Client: The target is a type II toxin-antitoxin system VapC family toxin from Bacteroidales.

Target sequence: MGRKQHRPHNGTGKATVQIPRVLKRQNVNHIFVDTNVLIGAWSNKKDDRYCLQYLFSLNGKELYISSLSVAQLASVFQKKKTNDEIRDILKELAHRFSILDFTKDDIAVSLKETGADIEDNIQYVISKKKKCYTFVTNNIKDYRVFGDIQVLKPKNIRMIPR

Starting minibinder: NEEAERKMEEFRNYDPKANPKSPEELKEKMEGAAKLVKDDDEEQDDAYEVMQSVLFKAVDDGVITEEEGQEILDVVRKLL

The two are predicted to dock like this:
């Protein structure tokens, strides 16, 4: 039983100029979680586990990961967990998160971003498709260069109010 | 270090709606605090998280505009 996406209300869409990056243009209810947090949580890192438990307890928020993160997690755990354990993790991810597609258009857009890490650029670009306001990661410095998202470490996840 | 930590604690306890400040005052206070932060990744990341949270809340409360908040955040980001 999947969580239904939260649809935005009818807003302005008519003849709007492309608006530059600003703090409040994103959807405050959309939260993107980076791969390293998922890996940490299933590697029994206390802060990462608590972070996911906290996020899963929120009402009215939409939780996103990328399909790229799913593939990365499976690859990281291939030599550390059994195939059945990995399948169970992937089922949990598919149940708890809305998984955003990684497409060739995302690659093309990410090549224009000036972030130092190409994977980070790709994750950022994917998160923007749902206008994610909050980006949860252990690599905060890599993502704060974008300037238009709230970047949080797992230990500080409580800054997202219930 | 100690002064920087004191400034960060002030920001953590700051409520923009209850004690509104102009964007110029916020920028000046955040610039001053950011310059005190040690050149250490963890201290810089922690300071950034605190300052961005204050600015996001100040925008959400309507105390400063989105553009004013973004301008201040860009300044802080370059200092940290």
């Amino acid at each position: 039983m999947g969580r239904k996406q939260h649809r935005p209300h009818n807003g302005t869409g008519k003849a709007t100029v492309q608006i530059p990056r600003v703090l409040k243009r994103q959807n405050v209810n959309h939260i993107f979680v980076d791969t390293n947090v998922l890996i940490g949580a299933w590697s029994n890192k206390k802060d990462d586990r608590y972070c996911l438990q906290y996020l899963f307890s929120l009402n009215g928020k939409e939780l996103y990961i990328s399909s790229l993160s799913v593939a990365q997690l499976a690859s990281v755990f291939q030599k550390k967990k059994t195939n059945d354990e990995i399948r169970d993790i992937l089922k949990e991810l598919a149940h708890r998160f809305s998984i955003l597609d990684f497409t060739k258009d995302d690659i093309a857009v990410s090549l224009k971003e000036t972030g130092a890490d190409i994977e980070d650029n790709i994750q950022y670009v994917i998160s923007k498709k749902k206008k994610c306001y909050t980006f949860v990661t252990n690599n905060i410095k890599d993502y704060r260069v974008f300037g238009d998202i709230q970047v949080l470490k797992p230990k500080n996840i409580r800054m997202i109010p219930r | 270090n100690e002064e920087a930590e004191r400034k960060m604690e002030e920001f953590r306890n700051y409520d923009p709606k209850a004690n509104p400040k102009s964007p110029e005052e916020l920028k000046e206070k955040m610039e001053g605090a950011a310059k005190l932060v040690k050149d250490d990744d963890e201290e810089q990341d922690d300071a950034y998280e605190v300052m961005q949270s204050v600015l996001f809340k100040a925008v959400d409360d309507g105390v400063i505009t989105e553009e004013e908040g973004q301008e201040i955040l860009d300044v802080v980001r370059k200092l940290l």

Consultant: All structures and binding outcomes here are computed predictions, with no experiment behind them.

Client: In the first round, does D45K make this a worse binder than the starting design?

Consultant: Yes, it is predicted to bind worse. The edit reverses a charge in the binder's third helix. Neither version has a reliable placement on the target, so contacts cannot explain the loss. The starting design remains our template, the best so far.

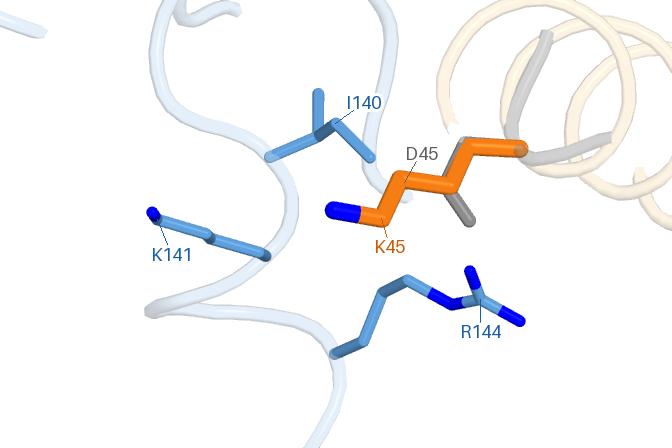
D45K with target Ile140, Lys141 and Arg144, showing the old side chain in gray, the new one in orange and target residues in blue. Here and below, any dashes link polar atoms that lie close in one sampled model; the text counts only contacts that most of the models share.

Client: How does binding shift, if at all, with F56L/E66W?

Consultant: Predicted binding shifts downward, so the template stays. The binder trades an aromatic ring for leucine in helix 3 and an acid for bulky tryptophan in helix 4. The pose is still uncertain, and this round alone cannot separate the edits.

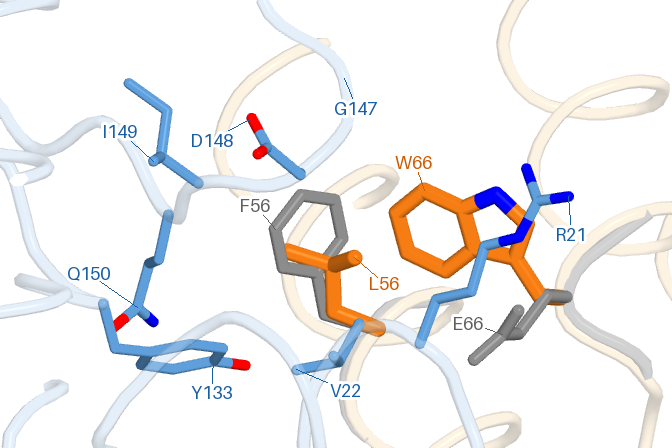
F56L/E66W with target residues including Arg21, Val22, Tyr133 and Ile149.

Client: Would you expect F56L alone to destabilise the complex?

Consultant: No, predicted stability stays about the same, and the edit is not kept. There are no trustworthy contacts to compare, but this suggests that E66W was the costly half of the pair.

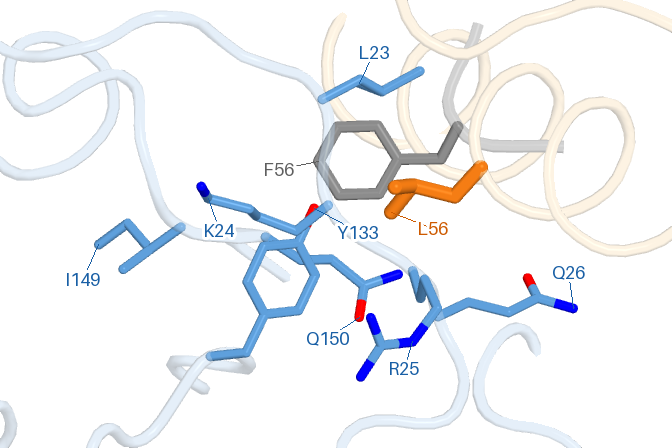
F56L with target residues including Leu23, Tyr133, Ile149 and Gln150.

Client: Is the binder worse than the template after D41W?

Consultant: Yes, it is modelled as binding worse, and the edit is dropped. A small acid near the start of helix 3 becomes a large aromatic. Neither design docks convincingly, so the cause is unclear.

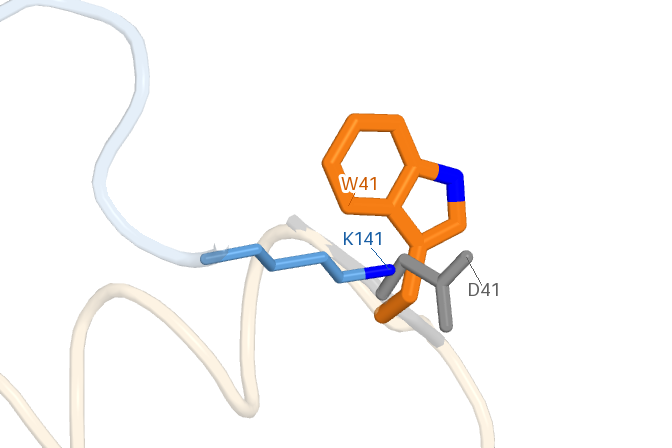
D41W with target Lys141.

Client: Which way, if any, does L80T move binding?

Consultant: Sharply upward in the prediction. A well-defined pose appears, in which the binder's terminal Thr80 hydrogen-bonds to target Arg144 through both backbone and side chain. Threonine offers a hydroxyl that leucine lacks, which plausibly helps anchor this end. L80T enters the template.

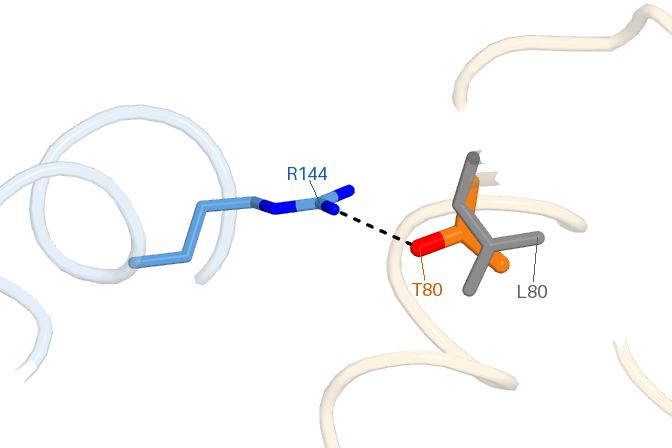
L80T with target Arg144.

Client: Would R77K destabilise the complex?

Consultant: No, the complex is predicted to be more stable, and R77K is carried forward. Binder Arg77, in helix 4, hydrogen-bonds to the backbone of target Val145, whereas lysine keeps the charge but only grazes target Arg144 and Gly147. These contacts do not explain the gain.

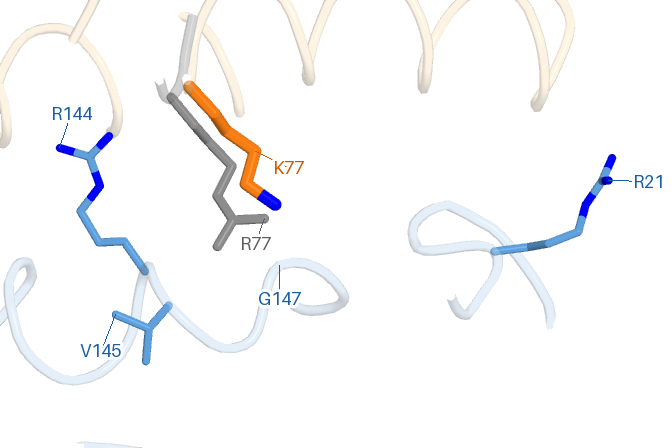
R77K with target Arg21, Arg144, Val145 and Gly147.

Client: Does S53W leave us with a worse binder?

Consultant: Yes, far worse by prediction. Binder Ser53, in helix 3, hydrogen-bonds to target Gln150 and rests against it and Met159. Tryptophan also reaches target Val28, Thr134, Leu152 and Ile160, but loses that hydrogen bond. The binder moves, and its Asp46 loses a salt bridge to target Lys153. Extra contact apparently cannot repay the disruption, so Ser53 stays.

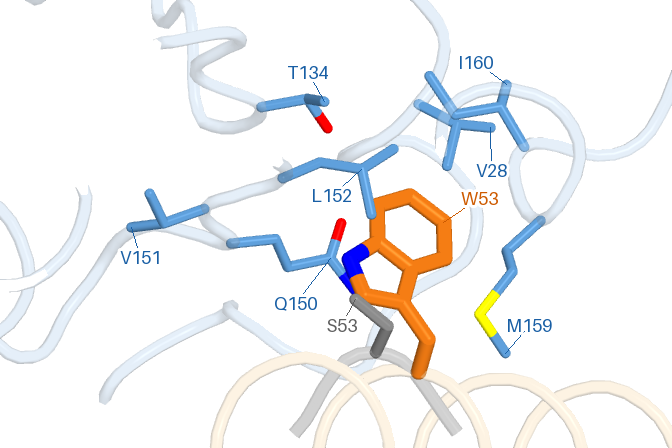
S53W with target residues including Val28, Gln150, Leu152 and Met159.

Client: Can you tell me whether binding shifts with Q52N?

Consultant: Predicted binding hardly shifts. Binder Gln52, in helix 3, lies against target Gln150 and hydrogen-bonds to the backbone of target Val151. The shorter asparagine gives up the packing but bonds to the backbones of both target Ile149 and Val151. It looks like an even trade, and the template is unchanged.

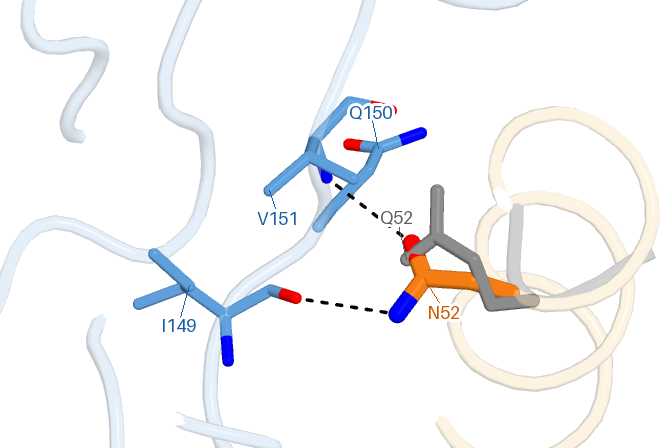
Q52N with target Ile149, Gln150 and Val151.

Client: Do you expect S53T/T80Y to destabilise the complex?

Consultant: Yes, the modelled complex is greatly destabilised, and neither edit is kept. The template's Ser53 and Thr80 hydrogen-bond to target Gln150 and Arg144 respectively, while the variant has no dependable pose. An added methyl at 53 or a large ring at 80 could spoil those contacts, but I cannot assign the blame.

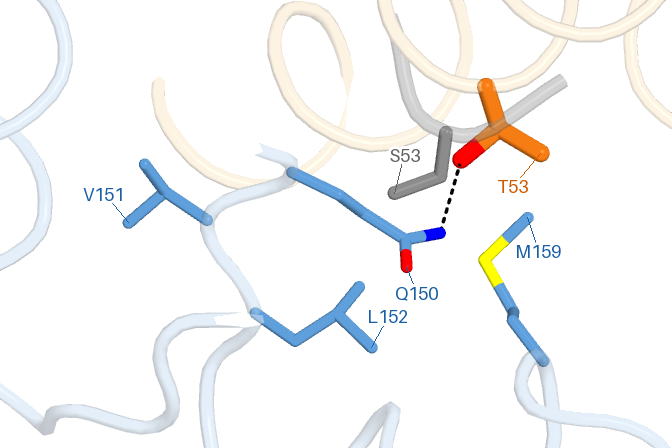
The S53T edit with target Gln150, Val151, Leu152 and Met159.

Client: Is E49N/S53A a worse binder than the template?

Consultant: Yes, it is predicted to bind much worse, so the template stands. In helix 3, Asn49 keeps the hydrogen bonds of Glu49 to target Asn156 and the Lys153 backbone, and adds one to the Val151 backbone, but packs less widely. Binder Ala53 still touches target Met159 but has no hydroxyl for Gln150. Salt bridges from binder Asp45 and Asp46 to target Arg144 and Lys153 also vanish. Either edit could be responsible.

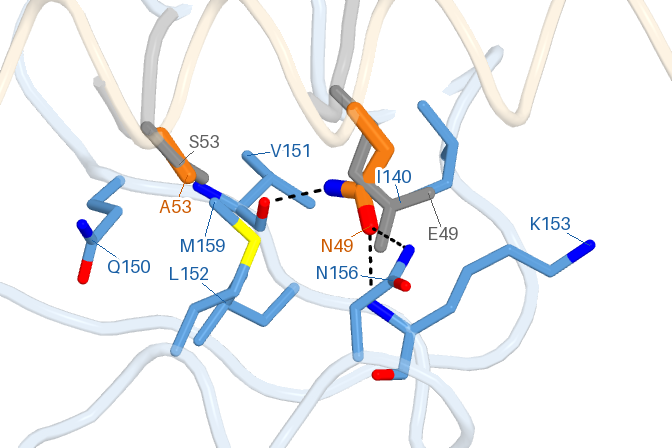
E49N/S53A with target residues including Gln150, Lys153, Asn156 and Met159.

Client: How does binding respond to L73E, if at all?

Consultant: Predicted binding falls steeply, and Leu73 stays. Both side chains, in helix 4, only brush target Gly147. Binder Glu66 loses contact with target Lys24, while binder Gln52 gains a hydrogen bond to the backbone of target Ile149. That hardly explains the drop, though a charge here might disturb the binder's own hydrophobic packing.

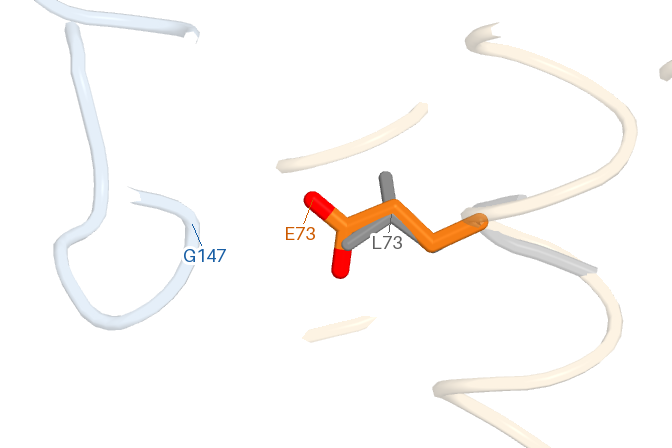
L73E with target Gly147.

Client: Would the complex be less stable with R12Q?

Consultant: Yes, much less stable in the prediction. Binder Arg12, in helix 1, hydrogen-bonds to target Asn156, while the shorter, neutral glutamine merely skims target Met159. The pose changes. New salt bridges form, but those from binder Asp45 and Asp46 to target Arg144 and Lys153 break. Arginine's reach may help position the binder, and the template retains it.

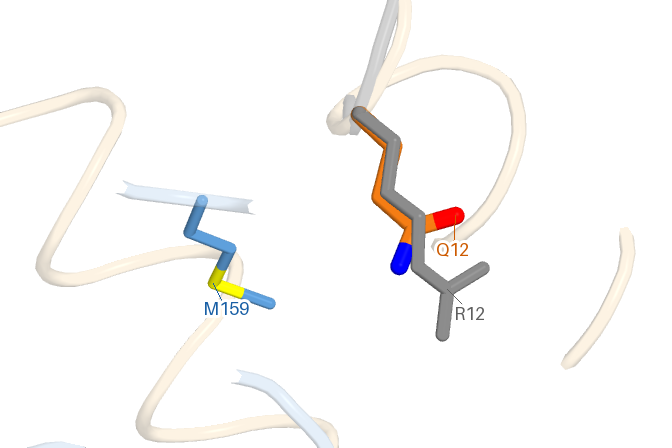
R12Q with target Met159.

Client: Does the binder fare worse after E49R/M51L?

Consultant: No, it is predicted to bind better, and both helix 3 edits join the template. Binder Glu49 hydrogen-bonds to target Asn156 and the Lys153 backbone. Arg49 instead bonds to the backbones of target Tyr143, Phe146 and Ile149 and leans on Val151, and its guanidinium is well suited to backbone carbonyls. The binder resettles, with its Glu42 replacing Asp46 as the salt-bridge partner of target Lys153. Neither Met51 nor Leu51 makes lasting target contact, but no variant separates the two edits.

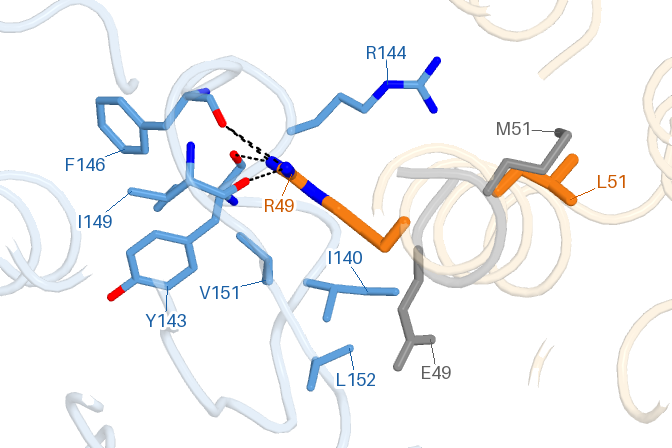
E49R/M51L with target residues including Tyr143, Phe146, Ile149 and Val151.

Client: What shift in binding, if any, comes with F56T?

Consultant: A large predicted shift downward, so Phe56 stays. Its ring nestles against target Ile19, Val22 and Tyr133, whereas small, polar threonine scarcely reaches Ile19 and Tyr133. This patch seems to need hydrophobic bulk. That fits leucine being tolerated earlier, although that design had no settled pose.

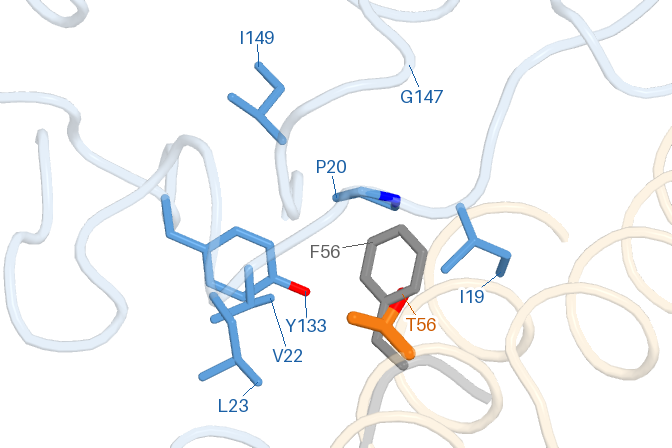
F56T with target residues including Ile19, Val22 and Tyr133.

Client: Should I expect S53Q to destabilise the complex?

Consultant: Yes, severely, according to the prediction, and it is not kept. Like serine, Gln53 hydrogen-bonds to target Gln150, and it adds a bond to Tyr133 and contact with Met159. But the binder slides, separating its Asp45 from target Lys141, its Tyr48 from target Arg144 and its Arg49 from the backbone of target Phe146. Keeping the Gln150 bond is evidently not enough, and size probably matters too.

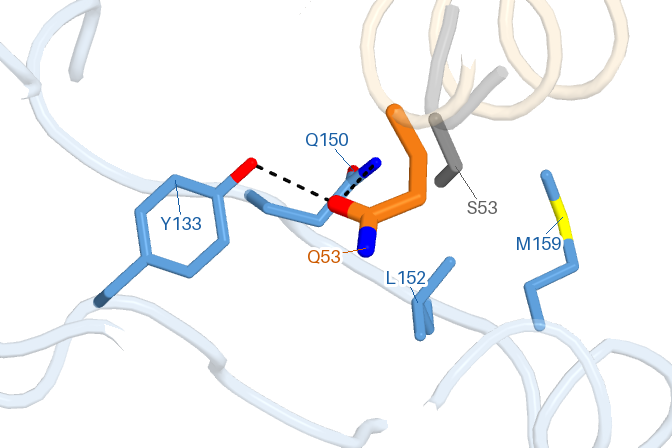
S53Q with target Tyr133, Gln150, Leu152 and Met159.

Client: Is binding worse than the template's after Q70E?

Consultant: No, it is computed to be about the same. Binder Gln70, in helix 4, touches target Gln18 and hydrogen-bonds to the Ile19 backbone. Glutamate loses that bond but rests against both residues, so a similar shape may suffice. The template keeps Gln70.

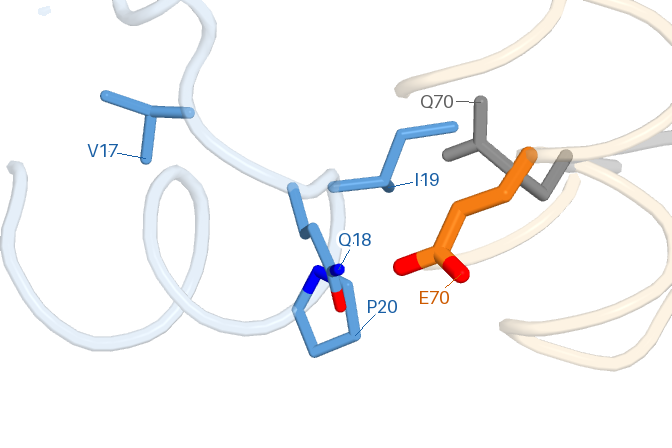
Q70E with target Val17, Gln18, Ile19 and Pro20.

Client: Does D46Q shift binding either way?

Consultant: It shifts far downward in the prediction. Binder Asp46, in helix 3, now forms a salt bridge with target Lys155 and a hydrogen bond with Asn156. Neutral glutamine makes only glancing contacts, and the pose moves. Binder Arg12 is no longer close to the like-charged Lys155, but that relief apparently cannot offset losing the acid. Asp46 stays.

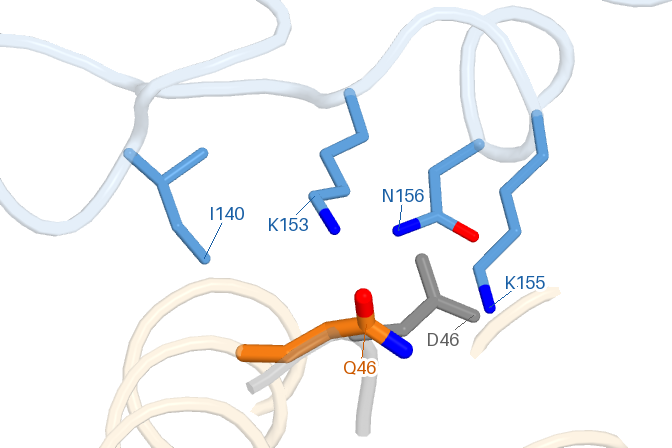
D46Q with target Ile140, Lys153, Lys155 and Asn156.

Client: Would you expect D45S to destabilise the complex?

Consultant: Yes, it is predicted to be far less stable, so Asp45 stays. This helix 3 residue sits against target Ile140 and Lys141 and forms a salt bridge with Arg144. With serine, no reliable pose remains. The negative charge probably matters, which also fits the earlier loss with D45K.

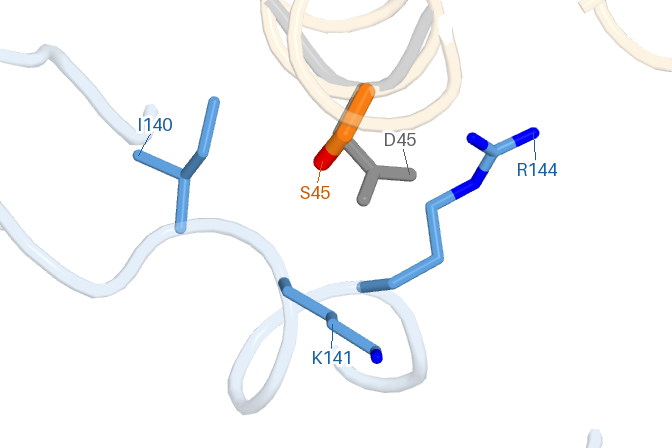
D45S with target Ile140, Lys141 and Arg144.

Client: Which design is best overall?

Consultant: The one carrying E49R/M51L/R77K/L80T. It is predicted to bind far better than the start, with a confidently modelled interface.

Its sequence: NEEAERKMEEFRNYDPKANPKSPEELKEKMEGAAKLVKDDDEEQDDAYRVLQSVLFKAVDDGVITEEEGQEILDVVKKLT

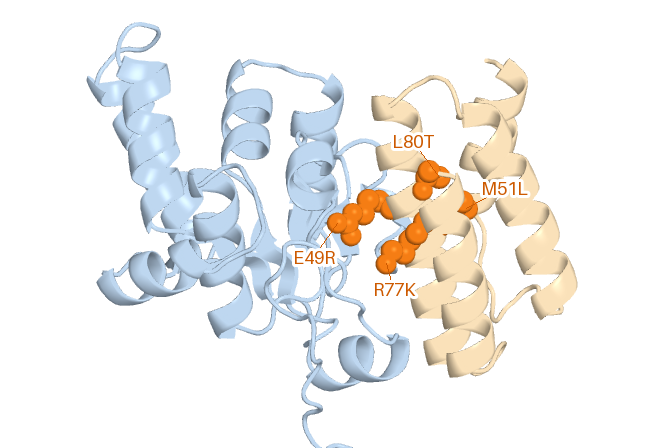
The whole final complex, with the target in pale blue, the binder in pale orange and side chains that differ from the start as orange spheres.

Client: What does this target want from a binder?

Consultant: The predictions favor an interface built on helix 3, with acids facing the target's basic residues: binder Glu42 to Lys153, Asp45 to Arg144 and Asp46 to Lys155. They favor a small hydroxyl at 53, serine, for target Gln150, and hydrophobic bulk at 56 for target Ile19, Val22 and Tyr133. Binder Arg49 ties into the target's backbone, though its benefit is seen only together with Leu51.

Beyond that helix, they favor binder Thr80 for hydrogen bonds to target Arg144 and the long Arg12 for target Asn156. Binder Leu73, which rests on target Ile19 in the final model, and Lys77 are preferred for less clear reasons, while positions 52 and 70 tolerate the conservative edits tried.

The predictions argue against removing the acids at 45 and 46, enlarging 53, making 56 small and polar, putting an acid at 73 or swapping Arg12 for glutamine. A side chain that gains contacts of its own can still lower predicted binding when the rest of the binder moves out of place.